A binder for this site on the bacterial chemotaxis histidine kinase CheA faces a mixed chemical problem: exposed leucine, methionine, valine and isoleucine side chains lie among charged groups that are costly to take out of water.

Target sequence: MTNENIKIIFAEDDDLTREMYSVKFHIDGFDIVSVRSGKEALKSIENRIPDVIVSDIVMPDGDGLFLLEKVKDKSETKKIPFIVLTNLFSDEDKKEALALGADEYLVKADTTPKNLVEKVKNIIKNK

Starting sequence of the 71-residue minibinder: DDAVRDQLDAILDLIHEVVRILSEAGPDRRRPRRTARRAARRFRDLKRRSPLSEDTARLVARLIARAEAEA

Folding the sequences together gives this model.
């Protein structure tokens, strides 16, 4: 079973964190596009619609809530599964993201690279 | 190969631990540096025992080097 036709856009501003998760997706054969901001993610989406978006909320230039709102606001992109992956773990932050249309909310401290890939595979199979 | 994938996952689990510790408010860098060194050792052992694609080897080596530098 190969993942080679599955495109992931991953938005994360921390270099070590971004590289760690991106390496796992690459090893497992996904087409991973990793970006540093919500604005860069939107540009990548305009070039080619991904199968899943994974994004941190807190990023210096256009955060993940900005990205989430833009993605869910357009008919072309609103059905793309959107996973929030962040260090924020308050119930209020989670409720806000879900109310804006996020499909999953994951906390980085609890989510290994293997776990993240498993979540992505599950969300793709369920949609 | 499932055994190779399991060992790569163990290495990435160590890097995840480095990331988690570095995200905490704390001055002690000795623990994450030791963890990054363990990841490096495991990777060297894996390379000796198993063929890895050039891309996989390069990406994991670069990731470990970044973890060592940031710790």
């Amino acid at each position: 079973m190969t993942n080679e036709n599955i495109k992931i856009i991953f938005a994360e501003d921390d270099d070590l964190t971004r590289e760690m998760y991106s390496v796992k997706f690459h090893i497992d054969g996904f087409d991973i596009v990793s970006v540093r901001s919500g604005k860069e993610a939107l540009k990548s989406i305009e070039n080619r619609i991904p199968d899943v978006i994974v994004s941190d909320i807190v990023m210096p230039d256009g955060d993940g809530l900005f990205l989430l709102e833009k993605v869910k606001d357009k008919s072309e992109t609103k059905k793309i599964p959107f996973i929030v992956l962040t260090n924020l773990f308050s119930d209020e932050d989670k409720k806000e993201a879900l109310a804006l249309g996020a499909d999953e909310y994951l906390v980085k401290a609890d989510t290994t690279p293997k776990n993240l890939v498993e979540k992505v595979k599950n969300i793709i199979k369920n949609k | 190969d499932d055994a190779v994938r399991d060992q790569l996952d163990a290495i990435l689990d160590l890097i995840h631990e480095v990331v988690r510790i570095l995200s905490e408010a704390g001055p002690d860098r000795r623990r994450p540096r030791r963890t990054a060194r363990r990841a490096a050792r495991r990777f060297r052992d894996l390379k000796r025992r198993s063929p890895l694609s050039e891309d996989t080897a390069r990406l994991v080596a670069r990731l470990i080097a970044r973890a060592e530098a940031e710790a």

The binder meets the site with helices 1 and 3. All structures and effects described here come from a computational assessment of the interface, not from measurement. Each candidate is compared with the parent sequence, the best design up to that point.

The first candidate combines V19H and R66Y. Binder V19, in helix 1, rests on target L16, T17 and M20, while R66, in helix 3, forms salt bridges with target D15 and E19. The predicted effect is strongly negative. Both new rings contact only target L16, so lost charge pairing and poorer nonpolar packing are both plausible causes.

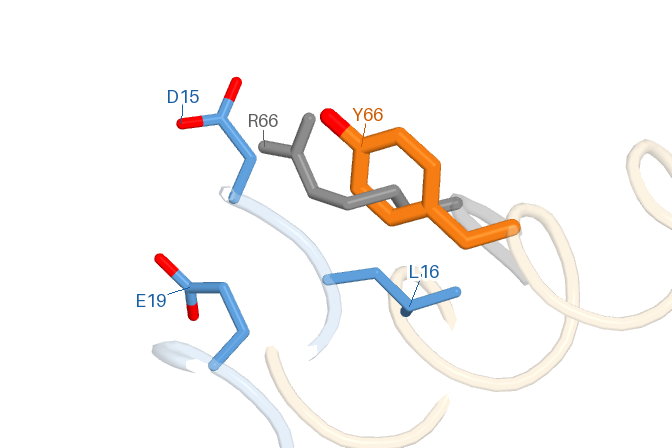
R66Y beside target D15, L16 and E19, with the old side chain gray, the new one orange and target residues blue. Only one of the repeated predictions is pictured each time, with dashes for its possible hydrogen bonds; only those that persist from model to model count as bonds in the text.

R5Y and D9Y replace two charges in helix 1, which pair with target D28 and K24, respectively. The candidate comes out far behind in the prediction. Y5 lies against target I27, and Y9 touches target K24 and hydrogen bonds to D28, apparently a poor exchange for the salt bridges.

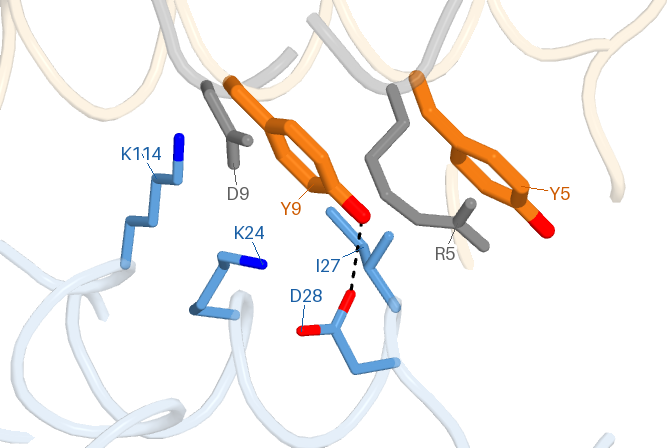
D9Y and R5Y with target K24, I27, D28 and K114.

Next come R20T, at a helix 1 residue touching target A109, and V60S, at a helix 3 residue grazing target V23 and I27. The pair is predicted to impair binding. Both new side chains keep the same neighbors, so the contacts do not explain the loss.

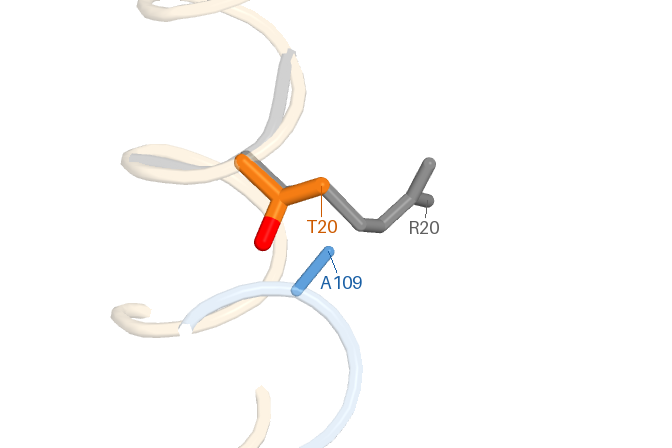
R20T beside target A109.

L8F and L63E alter two binder leucines: L8 in helix 1 meets target I27, and L63 in helix 3 covers target E19, M20 and V23. The modelled interface deteriorates sharply. F8 retains its partner, but E63 puts a carboxylate beside target E19, and binder R62 and R66 lose their salt bridges. The added acid probably disrupts this charged network.

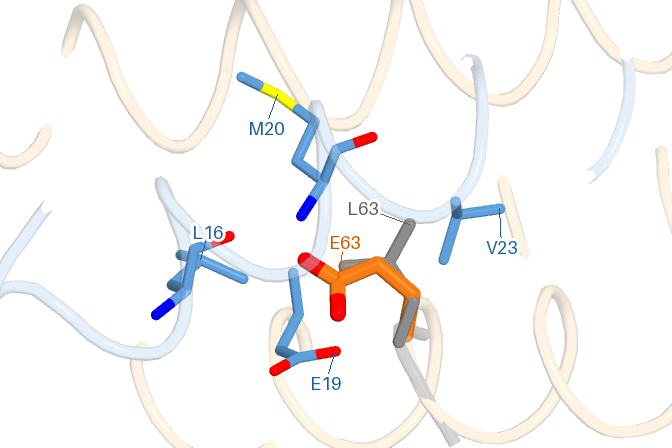
L63E among target L16, E19, M20 and V23.

L63F changes the same central leucine, while E70Q neutralizes a helix 3 acid that touches target L16 near D14. The predicted effect is large and negative. F63 extends to target L16, but binder T56 loses target I27 and binder A67 loses target L16. The bulky ring may shift helix 3, outweighing any relief of charge repulsion.

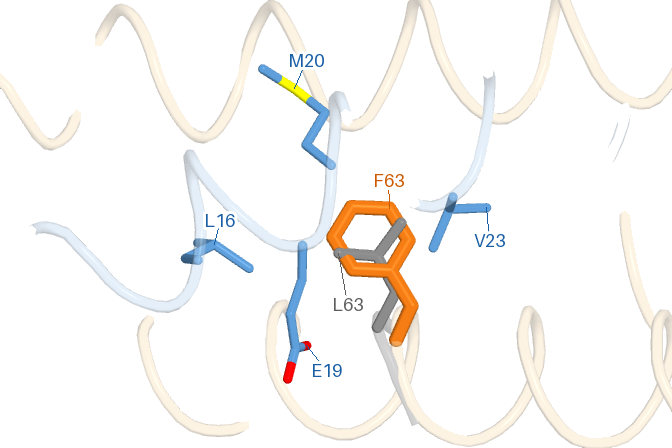
L63F among target L16, E19, M20 and V23.

L8A shortens the side chain on target I27, and R20P replaces the one on target A109. This candidate comes out behind in the prediction. A8 hardly reaches its partner, and P20 only brushes target L16. Reduced packing is a likely cause, and proline may also strain helix 1.

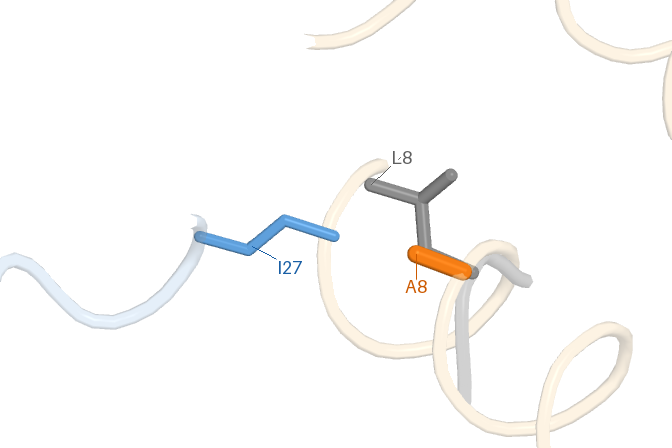
L8A beside target I27.

In R5W with A67K, the original arginine pairs with target D28 and the alanine, in helix 3, sits against target L16. These substitutions are predicted to impair binding greatly. W5 meets target I27 and K67 stays on target L16, which loses its contact with binder V19. A long, charged lysine may crowd this nonpolar spot.

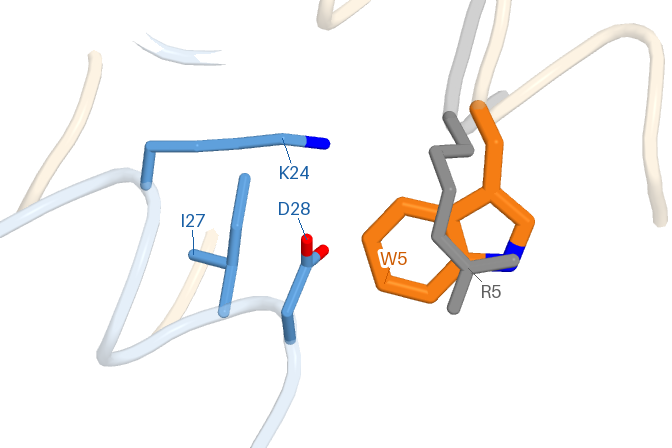
R5W with target K24, I27 and D28.

R20L, L63F and R66K change, in turn, the contact with target A109, the central leucine and the bridges to target D15 and E19. The modelled interface deteriorates markedly. L20 keeps its partner, F63 again reaches target L16 as binder T56 and A67 lose contacts, and K66 touches target E19 without a salt bridge. Lysine seems unable to reproduce the span of arginine's broad guanidinium group.

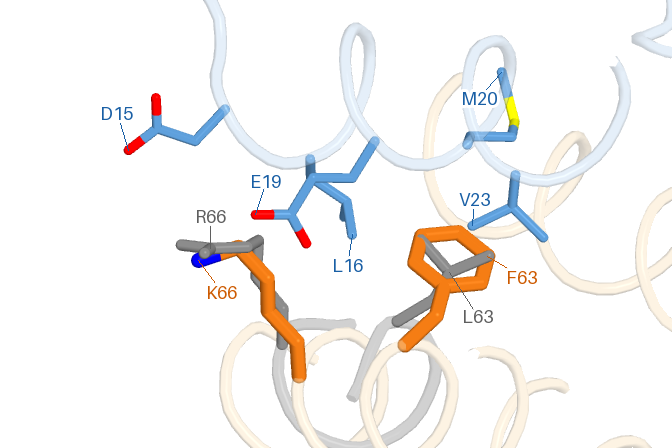
L63F and R66K with target D15, L16, E19, M20 and V23.

Another candidate carries L12I, R62E and L63W. Binder L12, in helix 1, lies against target K24 and P113, and R62, next to the central leucine, pairs with target E19. The predicted effect is strongly negative. No reliable binding geometry emerges, so charge repulsion and excess bulk remain only possible explanations.

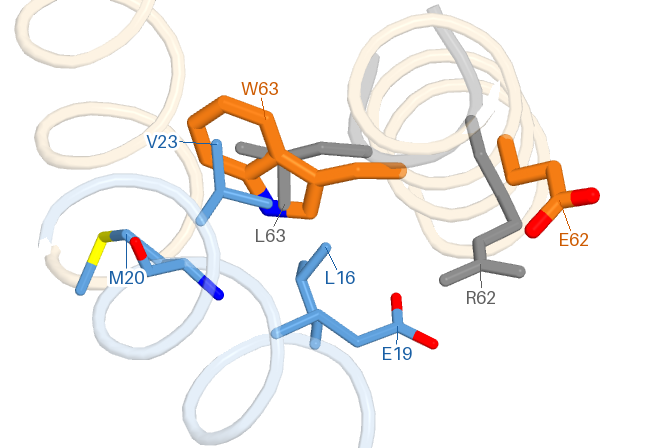
L63W and R62E with target L16, E19, M20 and V23.

R5K, L63F and R66I replace the central leucine and the arginines serving target D28, D15 and E19. The combination falls far behind in the prediction. K5 scarcely reaches target D28, F63 gains target L16 but loses V23, and I66 keeps only target L16. Lost salt bridges probably compound an awkward fit of the ring.

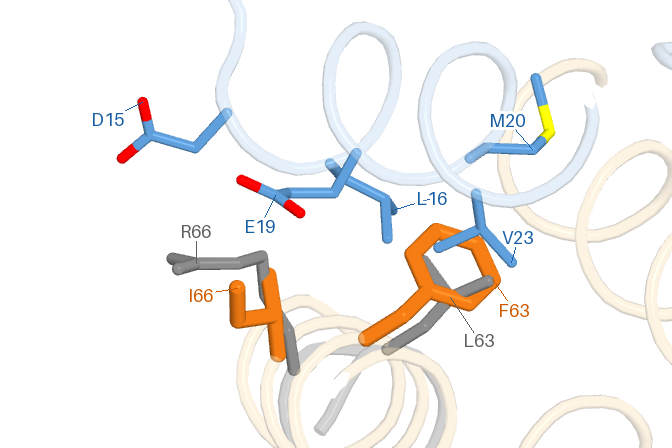
L63F and R66I with target D15, L16, E19, M20 and V23.

R5M, I15V and V19I all lie in helix 1. R5 pairs with target D28 but sits near the like charge of K24, I15 touches target M20, and V19 covers target L16, T17 and M20. The set is predicted to improve binding and becomes the parent sequence. M5 settles on target I27, while V15 and I19 keep their partners. Less repulsion and a better distribution of aliphatic volume may both help, though their shares cannot be separated.

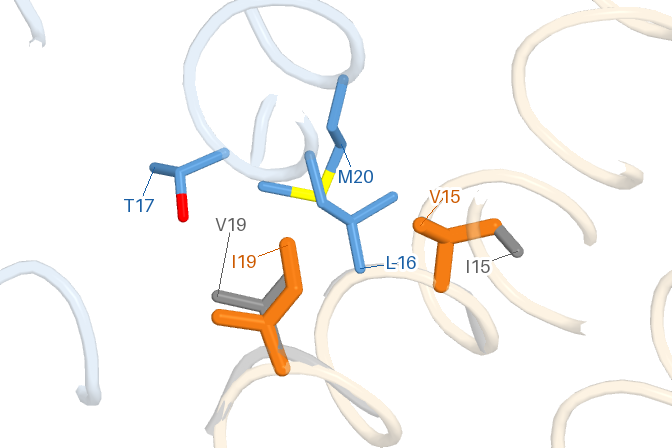
V19I and I15V against target L16, T17 and M20.

On this parent, H16Y joins R20Y and L63N. Binder H16, in helix 1, nestles between target M20 and the A109 to P113 stretch, hydrogen bonding to the backbone of target K108 and T111. R20 touches target A109, and L63 now covers target E19 and M20. The modelled interface deteriorates severely. Y16 retains the backbone bonds and Y20 adds a hydrogen bond to target T17, but N63 makes only glancing contact. The new polar bonds apparently cannot offset packing lost there and at binder L12 and I19.

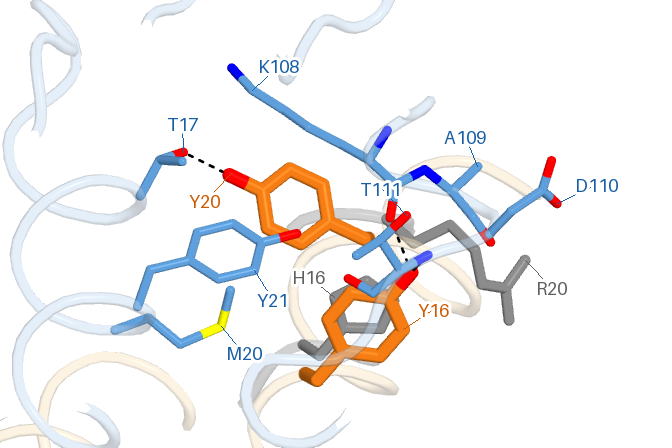
H16Y and R20Y with target T17, M20, K108, A109 and T111.

L63M varies the leucine on target E19 and M20, and E70W replaces the acid on target L16. The predicted effect is heavily negative. M63 contacts target M20 and V23 but loses E19, including a backbone hydrogen bond, while W70 merely skims target D14. Nonpolar character alone seems insufficient without a matching shape.

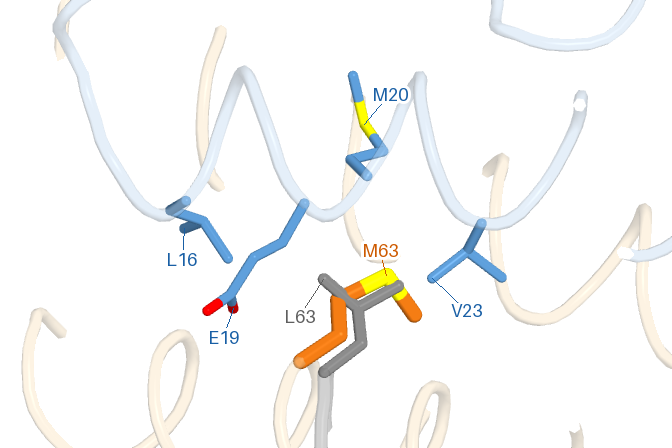
L63M among target L16, E19, M20 and V23.

D2A, R20K and D55E follow. Binder D2 in helix 1 has no stable partner, R20 touches target A109, and D55 in helix 3 just reaches target H26. Predicted binding is essentially unchanged, and the parent sequence is retained. A2 remains free, K20 keeps its partner, and E55 packs against and hydrogen bonds to target H26, with no evident net benefit in this combination.

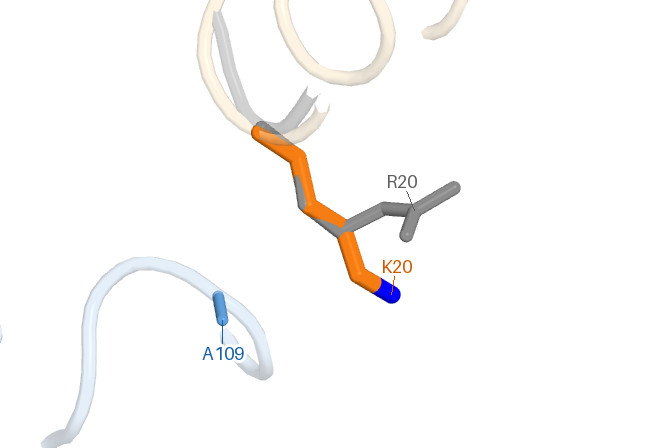
R20K beside target A109.

L8T and V60A shrink the leucine on target I27 and the valine grazing target V23 and I27. They are predicted to impair binding substantially. T8 makes only faint contact and A60 nothing steady, while binder T56 and L59 lose target I27 and H26, respectively. The larger side chains may support the seating of both helices.

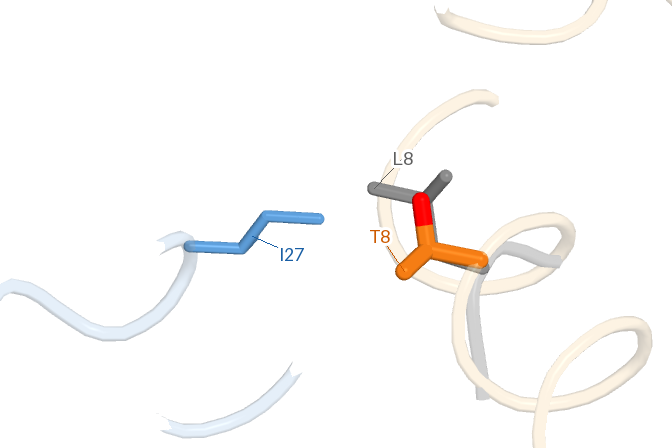
L8T beside target I27.

R20Y, L63Q and A67L alter the contacts with target A109, with E19 and M20, and with L16, respectively. The candidate finishes far behind in the prediction. Y20 hydrogen bonds to target T17 and Q63 to the backbone of target M20, yet L67, although larger than alanine, hardly meets target L16. Binder L12 and I19 also lose contacts, suggesting a less snug fit.

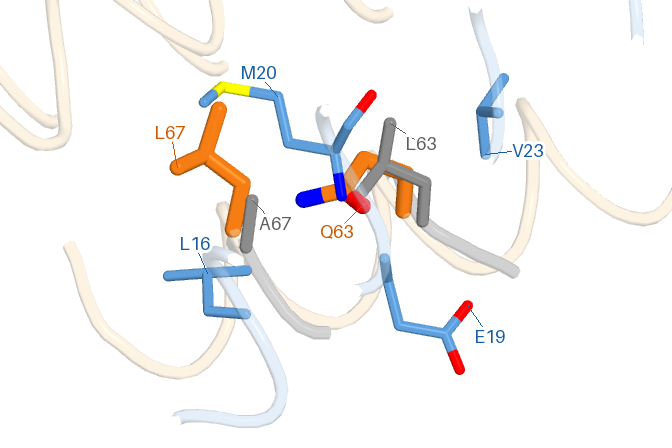
L63Q and A67L with target L16, E19, M20 and V23.

D13E lengthens a helix 1 acid at the edge of target T112, and A67G removes the methyl group on target L16. The modelled interface deteriorates greatly. E13 now rests on target T112, but G67 nearly loses its partner. The missing methyl and glycine's low helix propensity could both contribute, although a cost from E13 cannot be excluded.

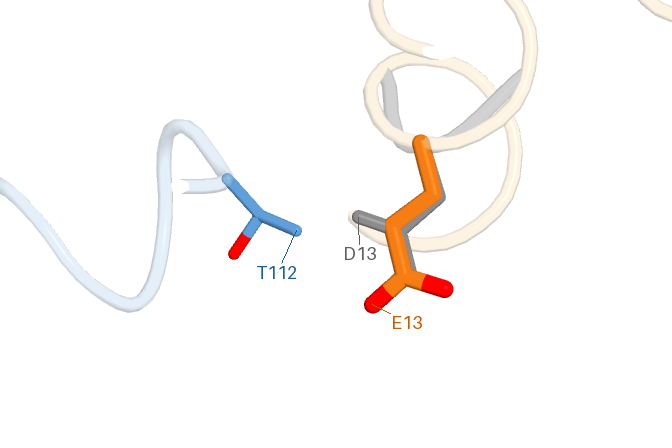
D13E beside target T112.

L12F replaces the leucine on target K24 and P113, and R66Y the arginine bridging target D15 and E19. The predicted effect is negative. F12 adds contacts with target V23 and I27, and Y66 hydrogen bonds to target D15. These gains probably fall short of repaying the lost salt bridges.

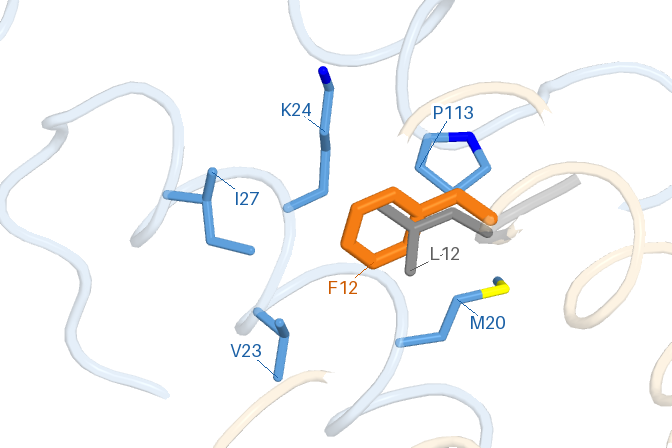
L12F among target M20, V23, K24, I27 and P113.

P32A changes a helix 2 residue with no steady target contact, and D55E lengthens the acid that just reaches target H26. This candidate comes out ahead in the prediction and becomes the parent sequence. A32 stays off the interface, while E55 again packs against and hydrogen bonds to target H26. The extra reach may help, but the same contact brings no net gain alongside D2A and R20K. Those substitutions may mask its benefit, or removing proline from helix 2 may matter.

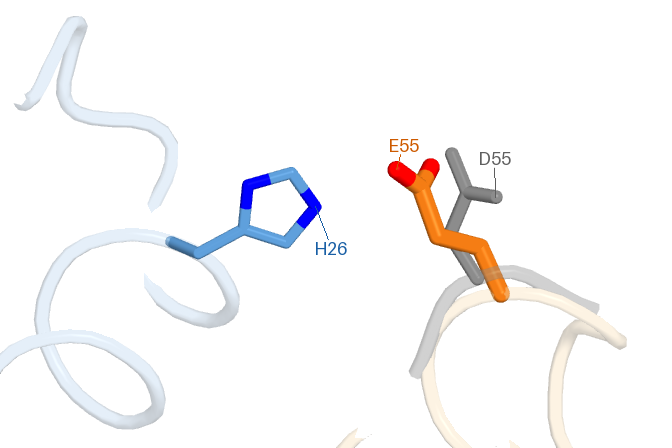
D55E beside target H26.

The best design overall carries R5M, I15V, V19I, P32A and D55E. It comes out far ahead of the start in the prediction, with a confidently modelled interface.

Final sequence: DDAVMDQLDAILDLVHEVIRILSEAGPDRRRARRTARRAARRFRDLKRRSPLSEETARLVARLIARAEAEA

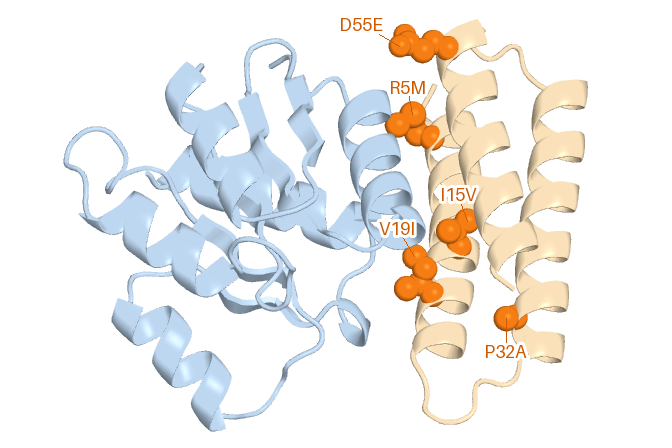
The final complex, with the target pale blue, the binder pale orange and side chains that differ from the start as orange spheres.

The predictions favor a closely fitted aliphatic center. Binder V15, I19, L63 and the small A67 cover target L16 and M20, while binder M5, L8 and T56 gather around target I27. Binder L12 meets target K24 and P113, and binder H16 supplies a ring that hydrogen bonds to the target backbone. Around this center, the favored design has complementary polar groups: arginines at 62 and 66 for the acidic patch of target D15 and E19, aspartate at 9 for target K24, and glutamate at 55 for target H26.

Because substitutions come in groups, the cautions rest on recurring patterns. Every candidate replacing binder L63 or R66 falls behind in the prediction, as does every one changing L8, V60 or A67. The predictions therefore favor keeping leucine at 63 over aromatic, polar or more flexible alternatives, preserving the size of the side chains at 8 and 67, and avoiding the exchange of arginine salt bridges or close nonpolar packing in helix 3 for extra hydrogen bonds.